Client: The target is the Activator of Hsp90 ATPase homologue 1/2-like C-terminal domain-containing protein, from Bacteria, and the binder is a minibinder.
Target sequence: MTDTTFVYVIYMATTPEKLWEALTSSDFTEKYFFGSKIESDWHEGSTITYSRNGQVSDYGTIQKCEPYRLLSFTWTYVADQASRERPSLVTFELKPMDSTTVKLTLKHENLVPADLVDQEDTFEGLNNGWPAILSNLKSLLETGRTLPPISL
Starting design: MKRELILEFDGRVLRVIRDNSGRYLLFVRKKGEKKPYPAFSAREEELFNEEIREVIDDEVLEKVREALR

Here is the predicted structure of the unmutated complex.
């Protein structure tokens, strides 16, 4: 049984509605998520995809979609689909802390050890990629701009 | 409710998944290889767009649409 889980919690000066839009809109994800465009019909059982340069890089199935509160979907990296026994699971939970601040919790479950990379100064591995993505998301929502490009 | 089709054409293997809202995922790979490239997402009205048709023949795409309707 694979029990590896990655959890990341971040607080953002935004509203649940704005954060939800940023999580579900291609125009937003393209800015903060390594140039990836998200697409889905946003209901349980729908396909969700992340694409770059017109090619699907990651895909899954929506498990839960409760606007402004909870988004959960399976996750498969296309290049790994033949070798992976089961998809991982991504869950975003949005909790308003007050009128100006939302707590975003990312949980990425059903991981294998290879999904995590224990190295400094890399975007390789979910444990390095998600913090960079979510830091960009926070900057975008709070200032209107993502972080300046980070050279590693 | 998801439906899946696997077929071979021109030395390649095409795997298609259609969800219950009509979105297709298409994964193309060379026969004998494990990694798909390219991979596309398309609604039915986009199935015959230029990018997909450069890789998958219209005859094959029509078989996909018919089989998974």
């Amino acid at each position: 049984m694979t029990d590896t889980t990655f959890v990341y919690v971040i607080y953002m000066a935004t509203t649940p509605e704005k954060l939800w839009e940023a999580l579900t809109s291609s125009d937003f994800t393209e800015k903060y998520f390594f140039g990836s465009k998200i697409e889905s019909d946003w209901h349980e059982g729908s396909t969700i995809t992340y694409s770059r340069n017109g090619q699907v890089s990651d895909y899954g199935t929506i498990q839960k979609c409760e606007p402004y509160r909870l988004l959960s979907f399976t996750w498969t990296y296309v290049a790994d689909q033949a070798s992976r026994e089961r998809p991982s699971l991504v869950t975003f939970e949005l909790k308003p802390m007050d009128s100006t601040t939302v707590k975003l919790t990312l949980k990425h479950e059903n991981l294998v050890p290879a999904d995590l990379v224990d190295q400094e100064d890399t975007f390789e591995g979910l444990n390095n990629g998600w913090p960079a993505i979510l830091s960009n998301l926070k900057s975008l929502l709070e200032t209107g701009r993502t972080l300046p490009p980070i050279s590693l | 409710m998801k439906r899946e089709l696997i077929l071979e054409f021109d030395g390649r293997v095409l795997r298609v998944i259609r969800d219950n809202s009509g979105r297709y995922l298409l994964f193309v790979r060379k026969k004998g290889e494990k990694k798909p490239y390219p991979a596309f997402s398309a609604r039915e009205e986009e199935l015959f767009n230029e990018e997909i048709r450069e890789v998958i023949d219209d005859e094959v795409l029509e078989k996909v649409r018919e089989a998974l309707r």
All structures and binding effects discussed here are computed from models, and no experiment has tested them. The first variant is Leu25Ser. What does Leu25 do, and what does the substitution change?

Consultant: Leu25 sits on the binder's third strand and rests against the target's Thr47 and Tyr59. Replacing it is predicted to be strongly harmful, so the starting design remains the best. With Ser25, the model finds no dependable placement for the binder, so there are no new contacts to read. A likely reason is that serine is small and polar, and gives up most of leucine's nonpolar surface.

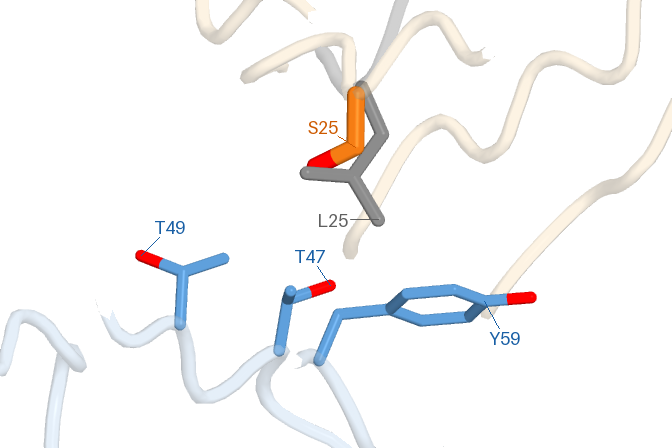
Leu25Ser beside the target's Thr47, Thr49 and Tyr59, with the old side chain in gray, the new one in orange and the target's residues in blue. In every panel, a dashed line is a polar contact in that particular model; the text goes by what most predictions agree on, which may be fewer bonds.

Client: Next is Asp19Asn. What is Asp19 doing before the change?

Consultant: Asp19, on the second strand, hydrogen-bonds to both the side chain and the backbone of the target's Thr47. It also lies near the target's Asp41, a like charge that should repel it. Even so, Asn19 is predicted to be strongly harmful, and the binder's position becomes unreliable. The contacts don't explain this well, since asparagine removes the repulsion and can still hydrogen-bond. Perhaps the negative charge itself matters here.

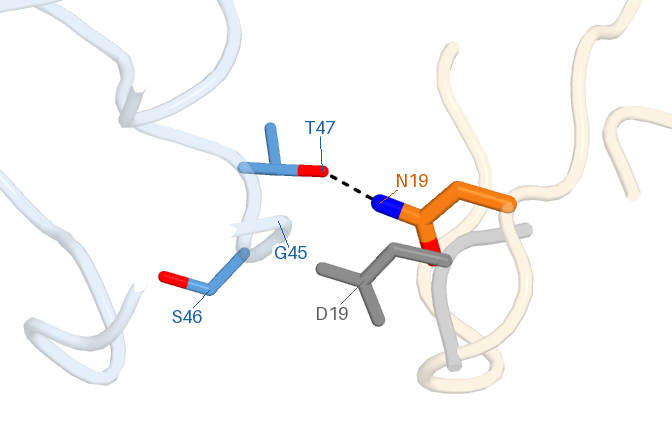
Asp19Asn near the target's Gly45, Ser46 and Thr47.

Client: And Asp19Phe, at the same position in the best design so far?

Consultant: The starting point is the same: hydrogen bonds to the target's Thr47, with Asp41 close by. The prediction is again strongly harmful, with no trustworthy pose to give new contacts. Phenylalanine has neither the charge nor the hydrogen-bonding groups of aspartate, which probably leaves Thr47 without its partner.

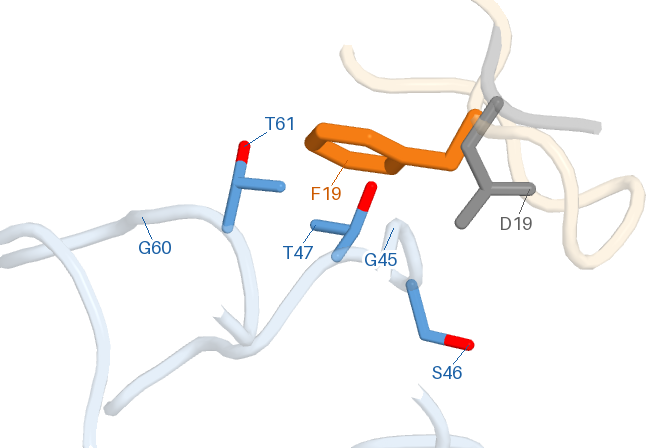
Asp19Phe laid onto the earlier design's pose, with the target's Gly45, Ser46, Thr47, Gly60 and Thr61.

Client: The next variant is Phe27Asn. Where does Phe27 sit?

Consultant: It is on the third strand, with its ring against the target's Tyr59, Val78 and Gln81. Asn27 is predicted to be strongly harmful, and the modelled complex loses its defined arrangement. Asparagine is smaller and polar, so it probably can't replace the ring's nonpolar contact with Tyr59 and Val78.

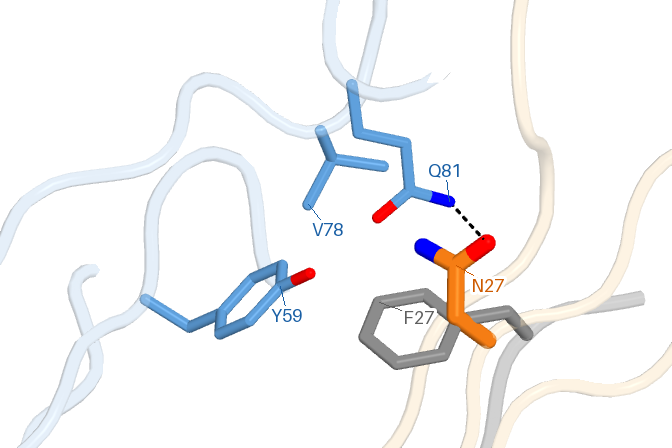
Phe27Asn beside the target's Tyr59, Val78 and Gln81.

Client: Phe27Tyr keeps an aromatic ring in that place. How does it fare?

Consultant: The ring being replaced touches the same three target residues, Tyr59, Val78 and Gln81. Tyrosine differs from phenylalanine by a single hydroxyl, yet this substitution too is predicted to be strongly harmful, and no new contacts can be trusted. The added polar group may be poorly tolerated in this mostly nonpolar spot, though the contacts alone don't prove it.

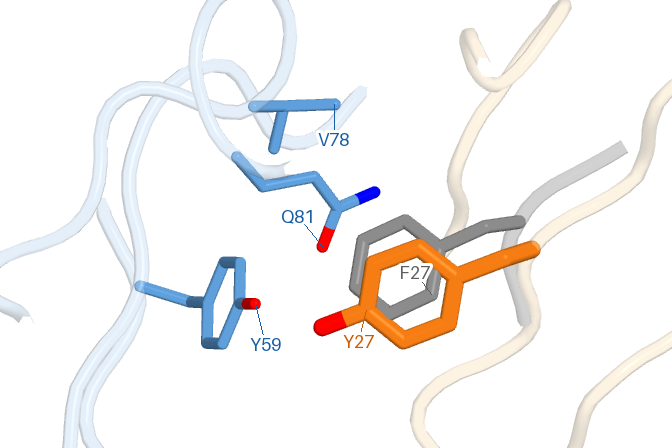
Phe27Tyr beside the target's Tyr59, Val78 and Gln81.

Client: Now Leu25His, again from the best design so far.

Consultant: That is still the starting design, where Leu25 lies against the target's Thr47 and Tyr59. His25 is predicted to be strongly harmful, and the binder can't be placed with confidence. Histidine is larger than serine but also polar, so the shared problem at this position is probably the loss of a purely nonpolar side chain.

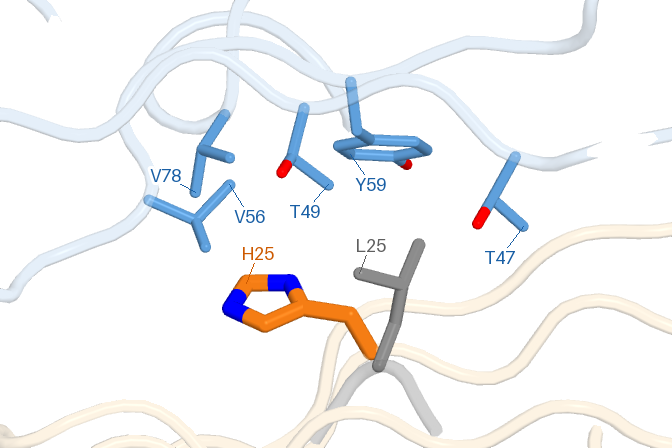
Leu25His near the target's Thr47, Thr49, Val56, Tyr59 and Val78.

Client: The next variant joins two substitutions, Phe40Met/Ser41Tyr. What do the old residues touch?

Consultant: Both are on the fourth strand and make only marginal contact. Phe40 grazes the target's Gly54, Gln55 and Val56, while Ser41 grazes Glu39, Thr49 and Val56. Together the changes are predicted to be strongly harmful, and the model offers no firm pose. Tyrosine is much bulkier than serine and may crowd the strand, but nothing here separates its effect from that of Met40.

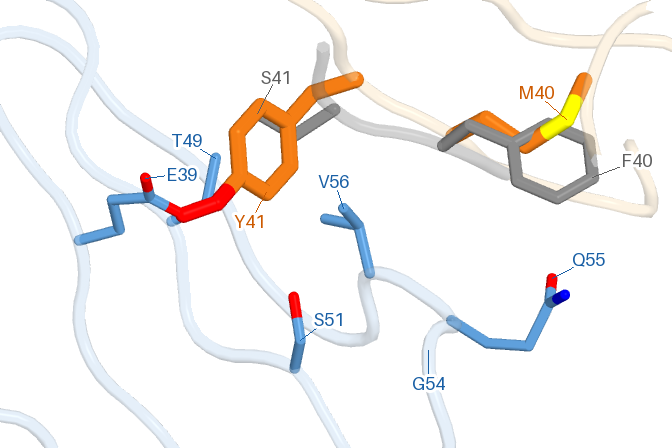
Phe40Met/Ser41Tyr near the target's Glu39, Thr49, Ser51, Gly54, Gln55 and Val56.

Client: Ala39Arg puts a long, charged side chain on the same strand. What does Ala39 contribute?

Consultant: Its backbone hydrogen-bonds with the backbone of the target's Val56 and also bonds to Gln55. The substitution is predicted to be strongly helpful, so Arg39 is carried forward in the best design so far.

Those backbone bonds remain. The new side chain adds a hydrogen bond to the backbone of Val56 and lies along Gln55, Val56 and Val78. Nearby, Ile17 now meets Tyr59, Leu25 reaches Thr49 and Phe27 reaches Val56, while Pro36 loses Gln81. The likely gain is extra reach: arginine covers target surface that alanine leaves bare.

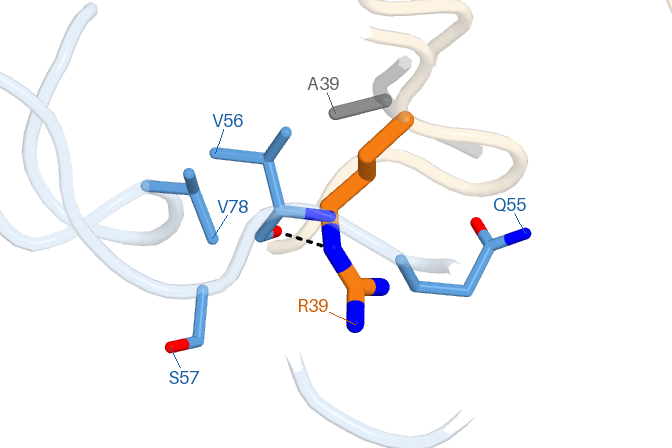
Ala39Arg with the target's Gln55, Val56, Ser57 and Val78.

Client: With Arg39 in place, the next variant is Phe27Leu.

Consultant: Phe27 now touches the target's Val56 as well as Tyr59, Val78 and Gln81. Leu27 is predicted to be strongly harmful, so Phe27 stays. Leucine only skims Tyr59 and Val78.

There are gains elsewhere: Arg15 hydrogen-bonds to Tyr59, Leu25 meets Val56 and Lys34 meets Gln81. Against that, Arg23 loses Thr47, and Leu25 loses Thr47 and Thr49. Leucine is nonpolar but smaller and not aromatic, so it probably can't cover the same surface.

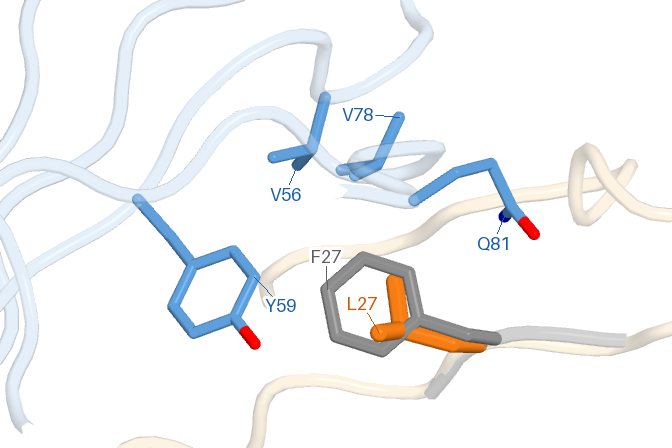
Phe27Leu beside the target's Val56, Tyr59, Val78 and Gln81.

Client: Another pair follows: Lys2Ile/Val55Phe. Are both residues at the interface?

Consultant: Only Lys2 is. From its loop it hydrogen-bonds to the target's Thr61 and to the backbone of Gly60, and lies against Thr61. Val55, on the first helix, has no steady contact with the target. The pair is predicted to be helpful, a plain gain, so Ile2 and Phe55 join Arg39 in the best design so far.

Ile2 keeps the contact with Thr61 but loses the hydrogen bonds, and Phe55 still doesn't touch the target. Elsewhere, Asp19 gains Ser46, and Ser21 lies against Asp41 and hydrogen-bonds to Ser46, while Arg23 loses Thr47. Neither substitution can be given the credit, because they are never tried apart.

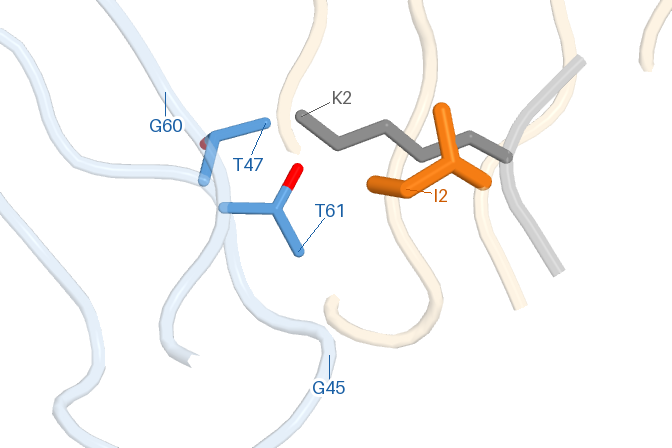
Lys2Ile near the target's Gly45, Thr47, Gly60 and Thr61.

Client: Arg23Lys keeps the positive charge. What is Arg23 holding?

Consultant: From the third strand, it forms salt bridges with the target's Glu39 and Asp41 and packs against Glu39. Despite the matching charge, Lys23 is predicted to be strongly harmful. It makes only faint contact with Glu39, Ser40 and Thr47, both salt bridges disappear, and Ser41 loses its hydrogen bond to Glu39. Arginine's larger charged group probably serves two acidic residues better than lysine's.

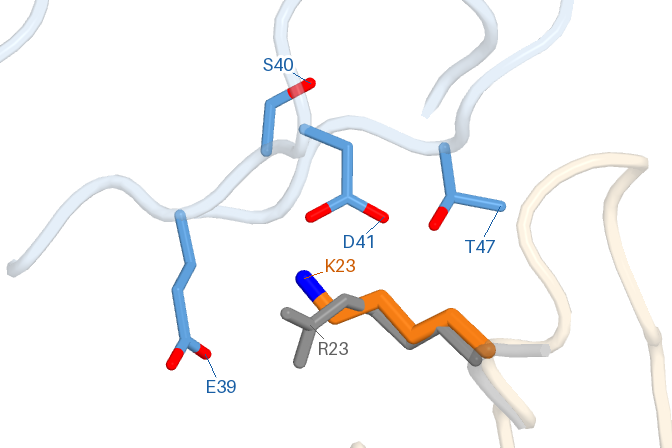
Arg23Lys near the target's Glu39, Ser40, Asp41 and Thr47.

Client: And Arg23Gln, which removes the charge?

Consultant: It replaces the same arginine, paired with the target's Glu39 and Asp41. This substitution is also predicted to be strongly harmful, and the binder no longer has a well-defined position. Glutamine is neutral, so it can't form a salt bridge with either acid, which is the likeliest reason.

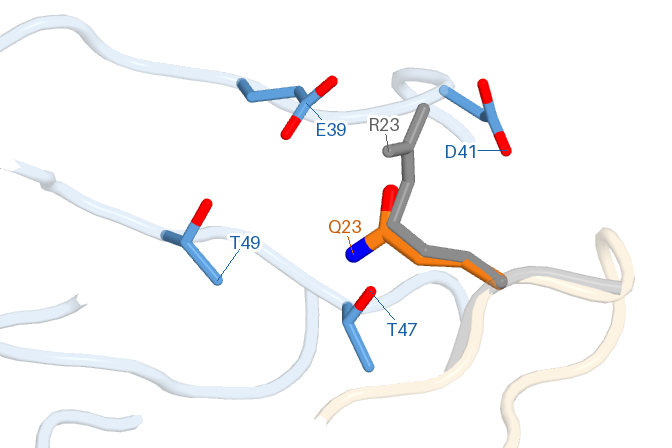
Arg23Gln laid onto the earlier design's pose, with the target's Glu39, Asp41, Thr47 and Thr49.

Client: The next variant is Lys34Leu/Glu54Lys. What do those two residues touch?

Consultant: Lys34, in a loop, rests on the target's Ala79. Glu54, on the first helix, has no steady target contact. Together the substitutions are predicted to be strongly harmful. Leu34 loses Ala79, Lys54 makes no steady contact either, and Arg39 no longer packs against Gln55. Those losses look too small to explain the result, and the two changes can't be told apart.

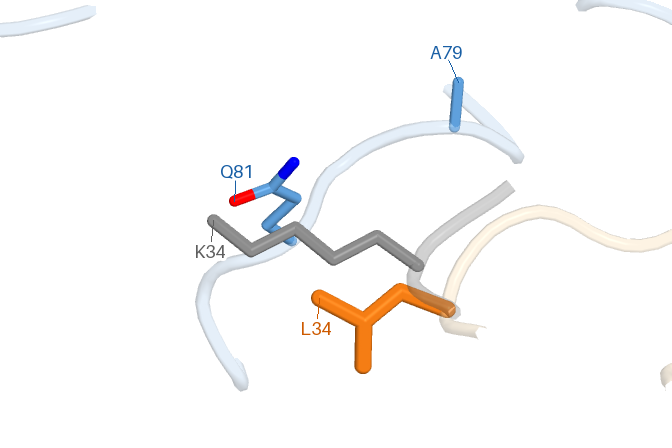
Lys34Leu near the target's Ala79 and Gln81.

Client: Now Arg39Ala, in the best design so far.

Consultant: This removes the side chain that hydrogen-bonds to the backbone of the target's Val56 and lies along Gln55, Val56 and Val78. It is predicted to be strongly harmful, so Arg39 stays. Ala39 keeps the backbone bonds to Gln55 and Val56 and some packing on Val56, but loses the rest. The long side chain itself therefore seems to matter, with or without Ile2 and Phe55.

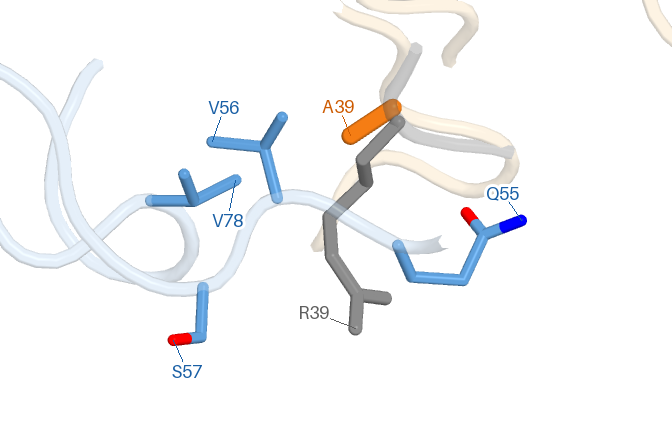
Arg39Ala with the target's Gln55, Val56, Ser57 and Val78.

Client: Phe27Leu comes up once more, this time with Ile2 and Phe55 present. Does the background matter?

Consultant: Phe27 still covers the target's Val56, Tyr59, Val78 and Gln81. Leu27 is again predicted to be harmful, though less severely than before. It only brushes Tyr59 and Val78. Leu25 picks up Val56 but loses Thr47 and Thr49, and Ser41 loses its bond to Glu39. Leucine's smaller, non-aromatic side chain remains the likely cause; the contacts don't show why the penalty shrinks.

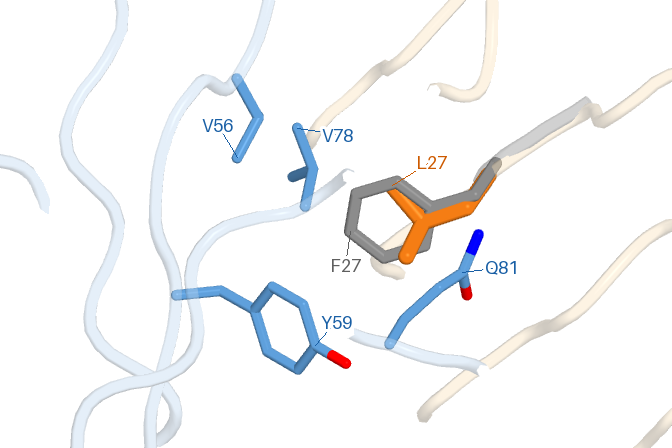
Phe27Leu, in the design with Ile2 and Phe55, beside the target's Val56, Tyr59, Val78 and Gln81.

Client: Ser21Lys places a positive charge near the target's Asp41. What does Ser21 do there?

Consultant: Ser21 is in a loop, where it hydrogen-bonds to the target's Asp41 and Ser46 and packs against Asp41. Lys21 is predicted to be strongly harmful, with no reliable pose to inspect. Opposite charges should attract, so charge doesn't explain the loss. Lysine's much greater length may simply not fit where small serine does.

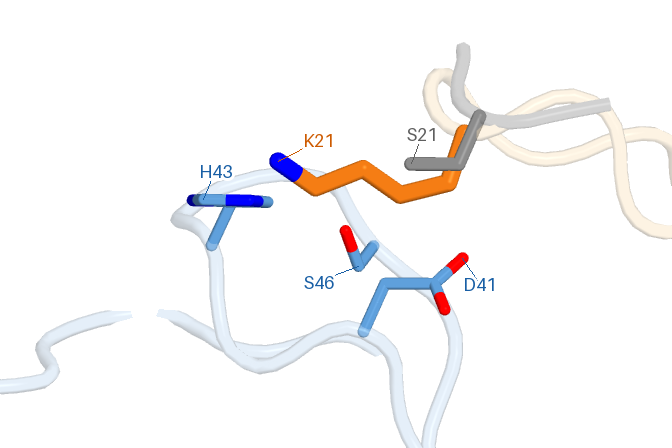
Ser21Lys laid onto the earlier design's pose, with the target's Asp41, His43 and Ser46.

Client: The last variant is Pro36Met. What is the role of Pro36?

Consultant: It is a loop residue resting on the target's Val78. Met36 is predicted to be strongly harmful, and the model can't settle the complex. Methionine is also nonpolar, so lost polarity matching isn't the answer. Proline's rigidity may help hold the loop in shape, but the contacts don't show this.

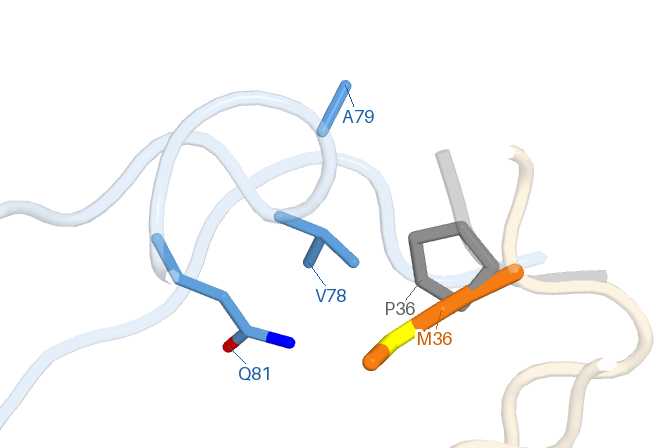
Pro36Met near the target's Val78, Ala79 and Gln81.

Client: Which design is the best overall, then?

Consultant: It is the starting design with Lys2Ile, Ala39Arg and Val55Phe, predicted to be far better than the start.
Final design: MIRELILEFDGRVLRVIRDNSGRYLLFVRKKGEKKPYPRFSAREEELFNEEIREFIDDEVLEKVREALR

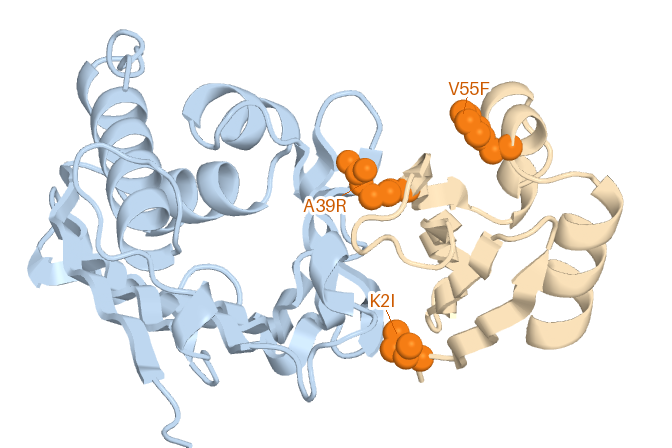
The whole final complex, with the target in pale blue, the binder in pale orange and the side chains that differ from the start as orange spheres.

Client: What does this target want from a binder?

Consultant: The predictions favor a nonpolar center with polar and charged contacts around it. At position 27, they favor phenylalanine against the target's Val56, Tyr59, Val78 and Gln81; asparagine, tyrosine and leucine all do worse. At position 25, leucine suits Thr47, Thr49 and Tyr59, and polar serine or histidine is best avoided.

Arginine is favored at position 23, facing Glu39 and Asp41, where neither lysine's charge nor glutamine's neutral side chain is enough. It is also favored at position 39, where its side chain reaches Gln55, Val56 and Val78 and alanine's doesn't.

Aspartate at position 19 partners Thr47, and asparagine and phenylalanine both fail there. Small serine at position 21 suits Asp41 and Ser46 better than lysine does, and proline at position 36 is preferred to methionine beside Val78.

Some lessons stay open. Ile2 and Phe55 help as a pair, while Phe40Met/Ser41Tyr and Lys34Leu/Glu54Lys harm as pairs, so no single residue in them can be credited or blamed. Arg43, which forms a salt bridge with Asp41, is never varied, so its importance is only suggested by its contact.